Interviewer: The target is a NUDIX domain-containing protein from the Terrabacteria group, possibly just one domain of it. The site spans helices, strands and loops, mixing charged side chains with hydrophobic patches.

The target sequence is MKETFAIPAVGAIIIKIVDGTEFILVQNRKKNNGDGMDGLLEIPAGKIREYENIFEALRREVWEETGLHLTSIKGEAESNFLDVEGNKTIMFSPYCVTQNLSGAYSIILSTFLCEAEGELLKQTNETENIRWVERDALKEIVDNSPESIFLMHVHALRKYLEQKN

The starting minibinder, of 86 residues, is QLFIEFESEEERELYKELVRLYWEAYLEYRDYRDSENYRDDEDLDDLYDELRQAYYEALQAPDFEERYRIFIEPYRAFEEEIRRLQ

The two are predicted to dock like this:
Amino acid sequence: MKETFAIPAVGAIIIKIVDGTEFILVQNRKKNNGDGMDGLLEIPAGKIREYENIFEALRREVWEETGLHLTSIKGEAESNFLDVEGNKTIMFSPYCVTQNLSGAYSIILSTFLCEAEGELLKQTNETENIRWVERDALKEIVDNSPESIFLMHVHALRKYLEQKN
Amino acid sequence: QLFIEFESEEERELYKELVRLYWEAYLEYRDYRDSENYRDDEDLDDLYDELRQAYYEALQAPDFEERYRIFIEPYRAFEEEIRRLQ
């Protein structure tokens, strides 16, 4: 029997402040793959490619899914790059790491807090309804209707939304 | 409530510009590697590695002048080489 492994992924909680009010970028899942998860609320996220620097992967996924470019990633400035005779590594500390323990496929998701600029895409092949949602409104959803959120994102969103501004 | 504090809006904008330049260089590099015109070029790969290292070093710099000084020469060297290859 062939061994299989968890798939690394990266995701972004992207925030902005408008007139003192915090907004968080969300979207609705549109995979059309029959996994029963279409329509759930999600944040921008995707798989890390082989040997892809995790911060480059995060910027790529956000740009492809939303049209935005990230202007800051919390923790990126504290990361360390090391090259010892061609053996390259990067150390990083995500805001939250979430692992599913059941379901259709195995994911280890590193979520980062981010800021971004640019103009939002209307939709893509895998996402729709890309929009900014007020912090308090999102907190109500996470607290009262977590089943409406793609499960891989609930822990990171709860962790963030429990913090006071 | 922002993740990075700056002494001025000018310094914030300059920081964002540096991040944007790095992001655009990444996109150019990826697009070239995926193109039909791709030629394996050890110099380009080395220059991109140097730019990436400079970027992370620049993020740790104490102020904008130092960040820019660390970043700009590797950036220009990479941009000259990738332009030459296209």

How do they meet?

Designer: The binder uses its N-terminal loop and two helices. Every structure and effect on binding here is a computed estimate, presumably sensible but never measured. Each mutant is built on and compared with the template, the best design so far.

Interviewer: What does Phe3→Ala/Gln60→Glu do to the binder?

Designer: The predicted effect is negative. In the template, Phe3 nestles against target Ile15, Lys74, Leu113, Cys114 and Glu115, while Gln60 hydrogen-bonds to the backbone of target Ser79. The mutant has no reliable placement, perhaps because alanine cannot fill the ring's space.

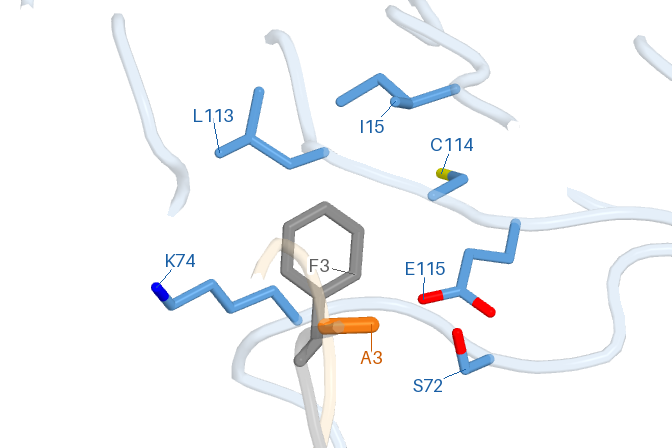
Phe3→Ala near target Ile15, Lys74 and Leu113, with the old side chain gray, the new orange and target residues blue. Each close-up shows one of several predicted models, with close polar atoms joined by dashes; a bond that most other predictions lack is treated as absent in the text.

Interviewer: And Gln1→Ile/Leu2→Gln/Tyr26→Trp?

Designer: Negative, by prediction. Position 1 loses its packing against target Ile17, although Gln2 gains a backbone hydrogen bond with target Lys74. Trp26 keeps tyrosine's contact with target Glu56, adds a hydrogen bond there and reaches target Arg60. These contacts don't readily explain the decline.

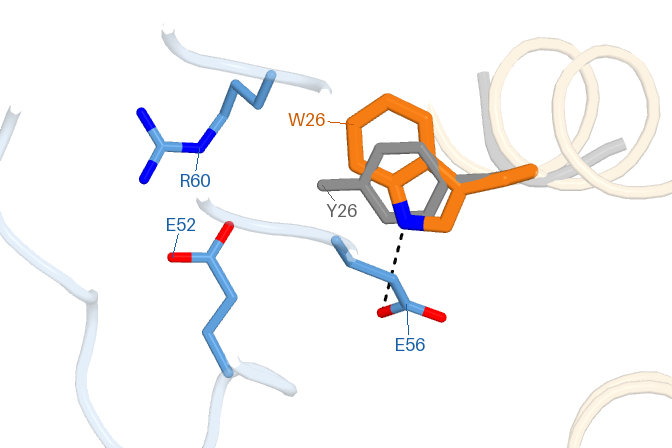
Tyr26→Trp beside target Glu52, Glu56 and Arg60.

Interviewer: What about Phe3→Tyr/Trp23→Gln/Tyr56→Phe?

Designer: The predicted effect is strongly negative, with no dependable pose. Glutamine removes the helix 1 ring lying against target Arg59, Arg60 and Trp63, and Phe56 lacks the hydroxyl that bonds to target Asn53. Either loss, or the added hydroxyl at position 3, could matter.

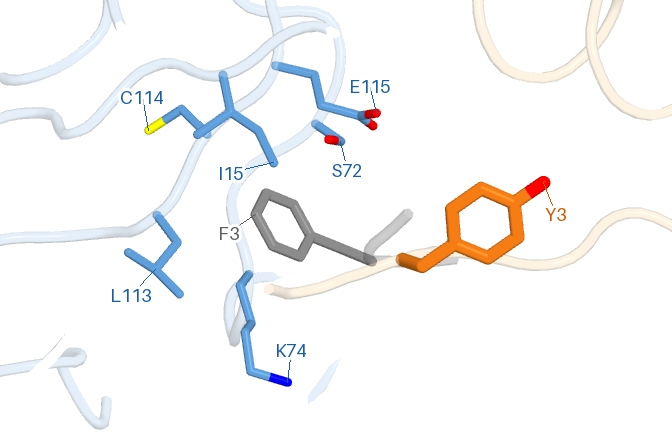
Phe3→Tyr overlaid on the template's pose, near target Ile15 and Leu113.

Interviewer: Phe3→Ala/Lys16→Arg/Arg33→Tyr?

Designer: Sharply negative in the prediction, and the docking is uncertain. The loop loses its ring again, while Lys16, which pairs with target Glu117, changes shape but keeps its charge. Binder Arg33 has no stable contact to lose, so the size of the drop is unexplained.

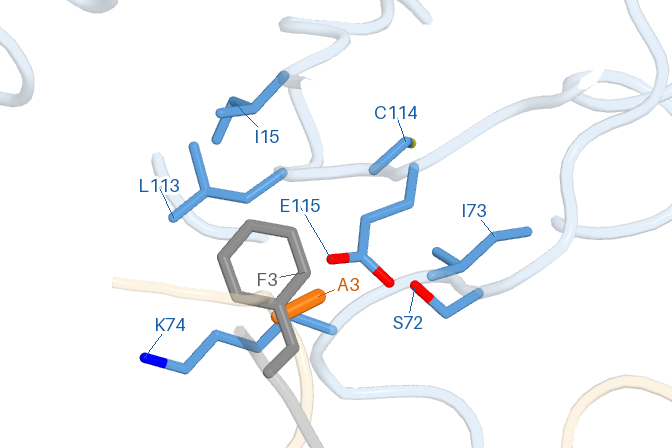
Phe3→Ala among target Ile15, Lys74 and Cys114.

Interviewer: How does Leu2→Pro/Asp49→Tyr fare?

Designer: Its predicted effect is roughly neutral, so the template stays. Proline, like leucine, only grazes target Glu115. Tyr49 trades a salt bridge with target Lys88 for packing against it, and binder Tyr56 loses contact with target Asn53 and Ile90.

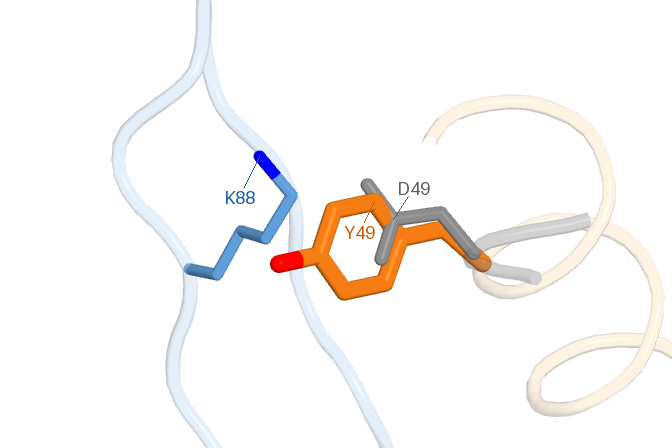
Asp49→Tyr beside target Lys88.

Interviewer: And Phe3→Lys/Tyr56→Arg/Leu59→Tyr?

Designer: A large negative effect is predicted, with no convincing complex. In helix 2, Tyr56 rests on target Phe55, Glu76 and Ile90, and Leu59 on target Glu76 and Ala77. Charged chains probably substitute poorly for the two packed rings, and tyrosine may crowd leucine's spot.

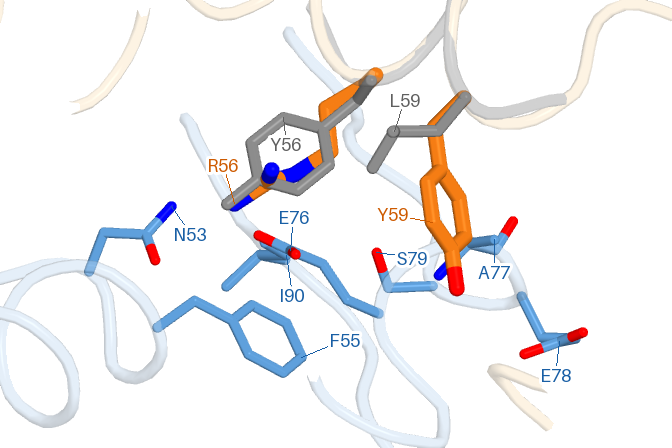
Tyr56→Arg/Leu59→Tyr overlaid on the template's pose, near target Phe55, Glu76 and Ala77.

Interviewer: What of Phe3→His/Gln60→His?

Designer: The predicted effect is negative. His60 preserves the bond to target Ser79, but His3 merely brushes target Lys74, suggesting that a smaller, polar ring suits this patch poorly. Binder Trp23 also loses target Arg60, although binder Arg12 and Arg20 gain salt bridges to target Glu115 and Glu117.

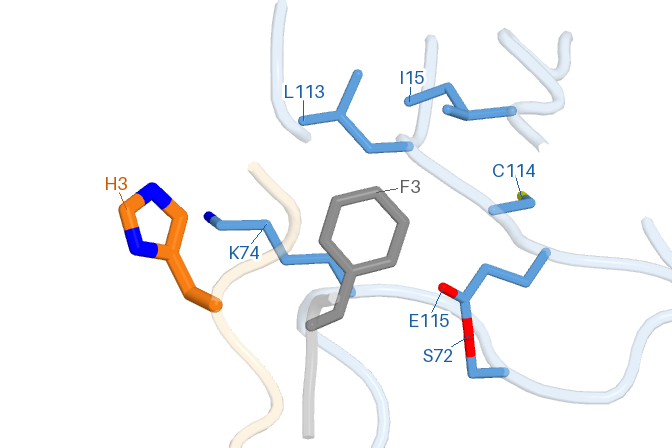
Phe3→His near target Lys74, Leu113 and Cys114.

Interviewer: Lys16→Glu/Leu59→Arg?

Designer: That comes out strongly negative, with no trustworthy modelled pose. Glu16 would face target Glu117 with a like charge instead of a salt bridge, and arginine would put a long, charged chain where leucine packs. Both may contribute.

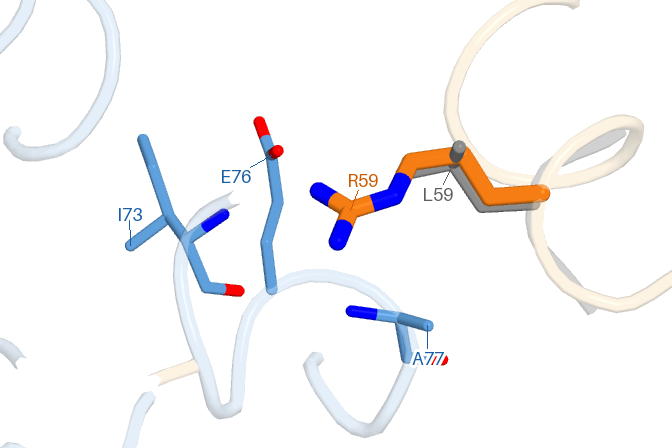
Leu59→Arg overlaid on the template's pose, beside target Ile73, Glu76 and Ala77.

Interviewer: And Phe3→Tyr/Trp23→Tyr/Tyr55→Ala?

Designer: The computed effect is heavily negative, and the binder's position is unresolved. Alanine removes Tyr55's hydrogen bonds to target Arg59 and Glu76, along with its packing against the latter. That is a plausible cause, but two other interface rings change too.

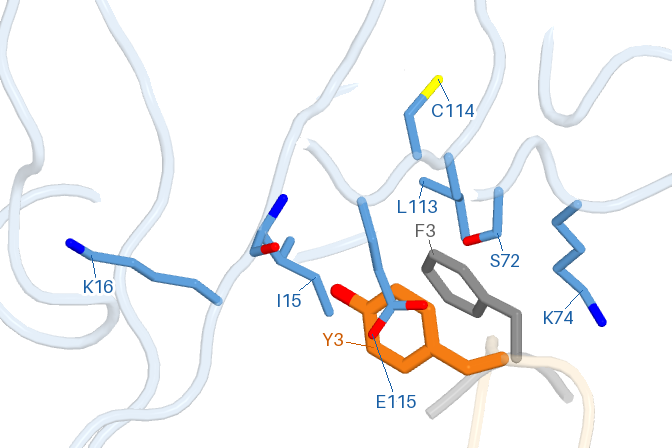
Phe3→Tyr overlaid on the template's pose, among target Ile15, Lys74 and Glu115.

Interviewer: What about Trp23→Phe/Glu50→Asp/Arg52→Glu?

Designer: The predicted effect is positive, and this becomes the template. Phe23 keeps tryptophan's contacts with target Arg59, Arg60 and Trp63, so a smaller ring seems sufficient. Position 50 has no lasting contact either way.

Binder position 52 gives up its salt bridge with target Glu56 for one with target Lys88, plus a hydrogen bond to target Asn53 and packing against target Phe81. These gains may outweigh the costs: binder Glu52 and Asp49 now sit near like charges, target Glu56 and Asp83 respectively, and binder Phe3 loses target Ile15.

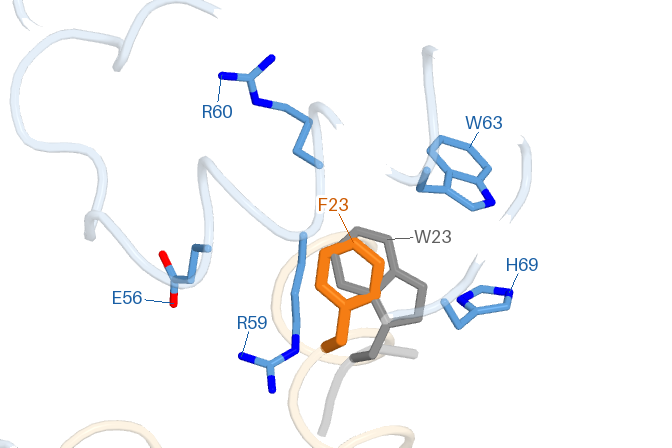
Trp23→Phe beside target Arg59, Arg60 and Trp63.

Interviewer: Gln1→Asn/Tyr15→His/Gln60→Lys?

Designer: Positive in the prediction, so all three replacements carry forward. The template's Gln60 bonds to target Asn80 and the Ser79 backbone. Lys60 instead bonds to the backbones of target Ala77 and Ser79, plausibly because its amino group suits carbonyl oxygens. Position 1 still skims target Glu115, while position 15 loses faint contacts with target Thr71 and Ala77.

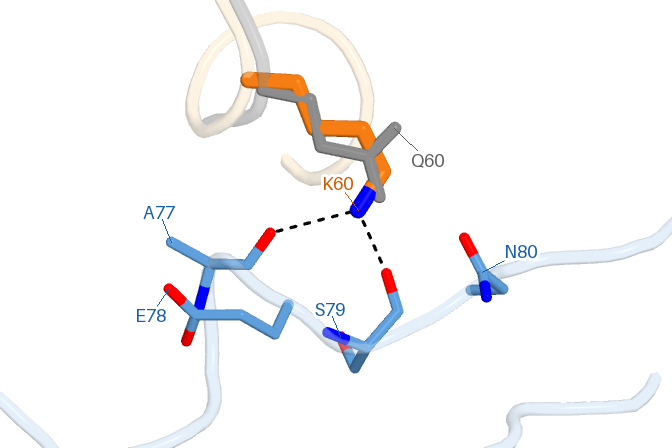
Gln60→Lys near target Ala77, Ser79 and Asn80.

Interviewer: How does Phe23→Lys/Tyr26→His/Lys60→His fare?

Designer: Its predicted effect is strongly negative, leaving no credible placement. Lys23 would replace a packed ring with a positive charge beside target Arg59 and Arg60. The other replacements may disrupt Tyr26's contacts with target Glu52 and Glu56, and Lys60's bonds to the target backbone.

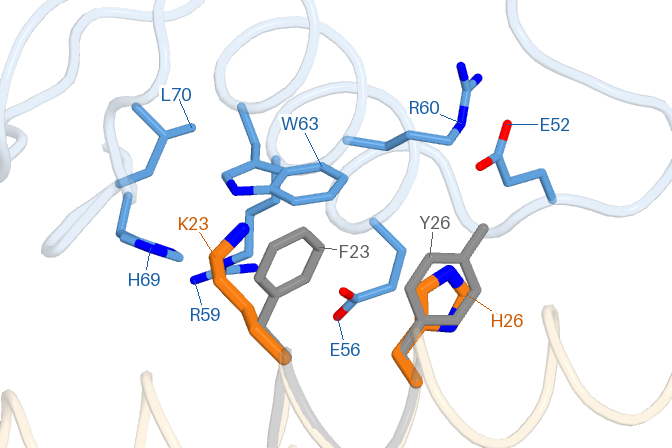
Phe23→Lys/Tyr26→His overlaid on the template's pose, near target Glu56, Arg59, Arg60 and Trp63.

Interviewer: And Lys16→Ile/Asp49→Ser?

Designer: A positive effect is predicted, making this the template. Ile16 still lies against target Thr71 and Glu117, while binder Arg12 takes over the salt bridge to the latter. Ser49 hydrogen-bonds to target Asp83, probably relieving the repulsion between two aspartates.

Binder Ile4 also gains packing against target Ser72, and binder His15 bonds to the backbone of target Thr71. Salt bridges vanish between binder positions 49 and 52 and target Lys88, and between binder Arg30 and target Glu64, so those pairs appear dispensable.

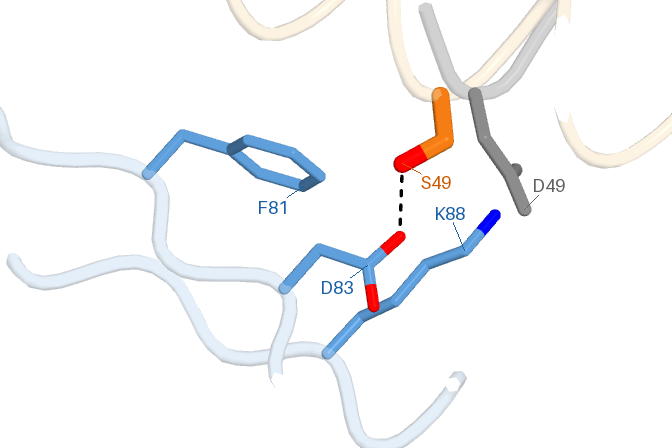
Asp49→Ser beside target Phe81, Asp83 and Lys88.

Interviewer: Glu17→Arg/Asp43→Glu/Gln53→Asn?

Designer: Essentially neutral by prediction, and the template is unchanged. Binder positions 17 and 43 make no persistent target contact before or after, and the shorter Asn53 still rests against target Phe81.

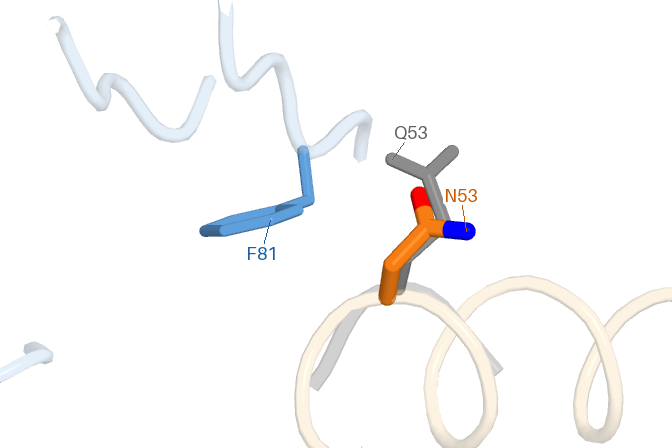
Gln53→Asn beside target Phe81.

Interviewer: What about Leu2→Ser/Arg12→Lys/Arg20→Asn?

Designer: The predicted effect is negative. In this template, Leu2 lies against target Ile15, Ile17 and Glu115; serine offers a hydrogen bond to that glutamate but loses the packing. Lys12 drops the salt bridge with target Glu117, and Asn20 scarcely reaches target His69, where arginine packs. Shorter side chains may cost more than binder Phe3 recovers against target Ile15 and Ser72.

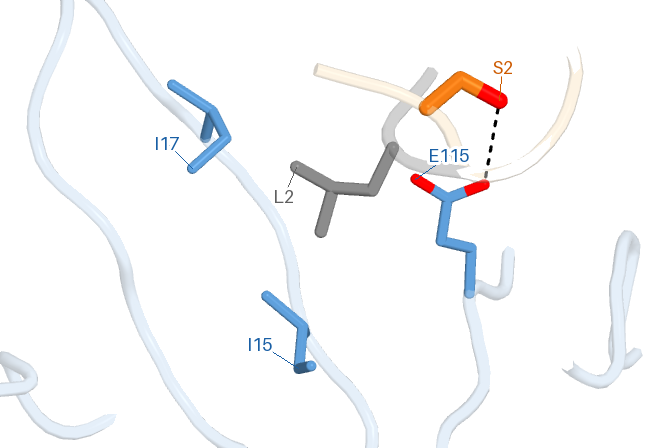
Leu2→Ser near target Ile15, Ile17 and Glu115.

Interviewer: Which design is best overall?

Designer: The one carrying Gln1→Asn/Tyr15→His/Lys16→Ile/Trp23→Phe/Asp49→Ser/Glu50→Asp/Arg52→Glu/Gln60→Lys. Against the start, the predicted effect is strongly positive, and the interface is modelled with confidence.

Its sequence is NLFIEFESEEERELHIELVRLYFEAYLEYRDYRDSENYRDDEDLDDLYSDLEQAYYEALKAPDFEERYRIFIEPYRAFEEEIRRLQ

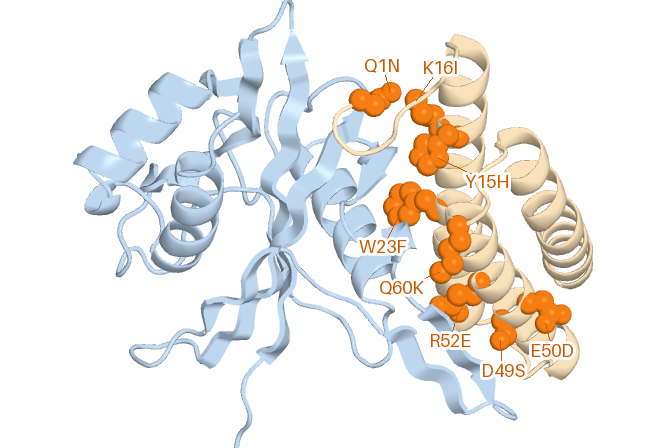
The final complex, with the target pale blue, the binder pale orange and side chains that differ from the start as orange spheres.

Interviewer: What does this target want from a binder?

Designer: The replacements come in groups, so individual preferences are inferences. In the binder's loop, the predictions favor hydrophobic Leu2 and Phe3 against the target's strands. In helix 1, they favor Ile16 for packing, Arg12 opposite target Glu117, Phe23 against target Arg59, Arg60 and Trp63, and Tyr26 beside target Glu56.

In helix 2, they favor Tyr55 and Tyr56, which both pack and hydrogen-bond, next to nonpolar Leu59. Around these sit polar partners: Ser49 for target Asp83, Glu52 for target Asn53, and Lys60 for the target backbone.

The predictions argue against replacing Phe3, since every mutant that does so fares worse. They also disfavor trading the binder's packed rings or Leu59 for small or charged side chains, and placing an acid opposite target Glu117.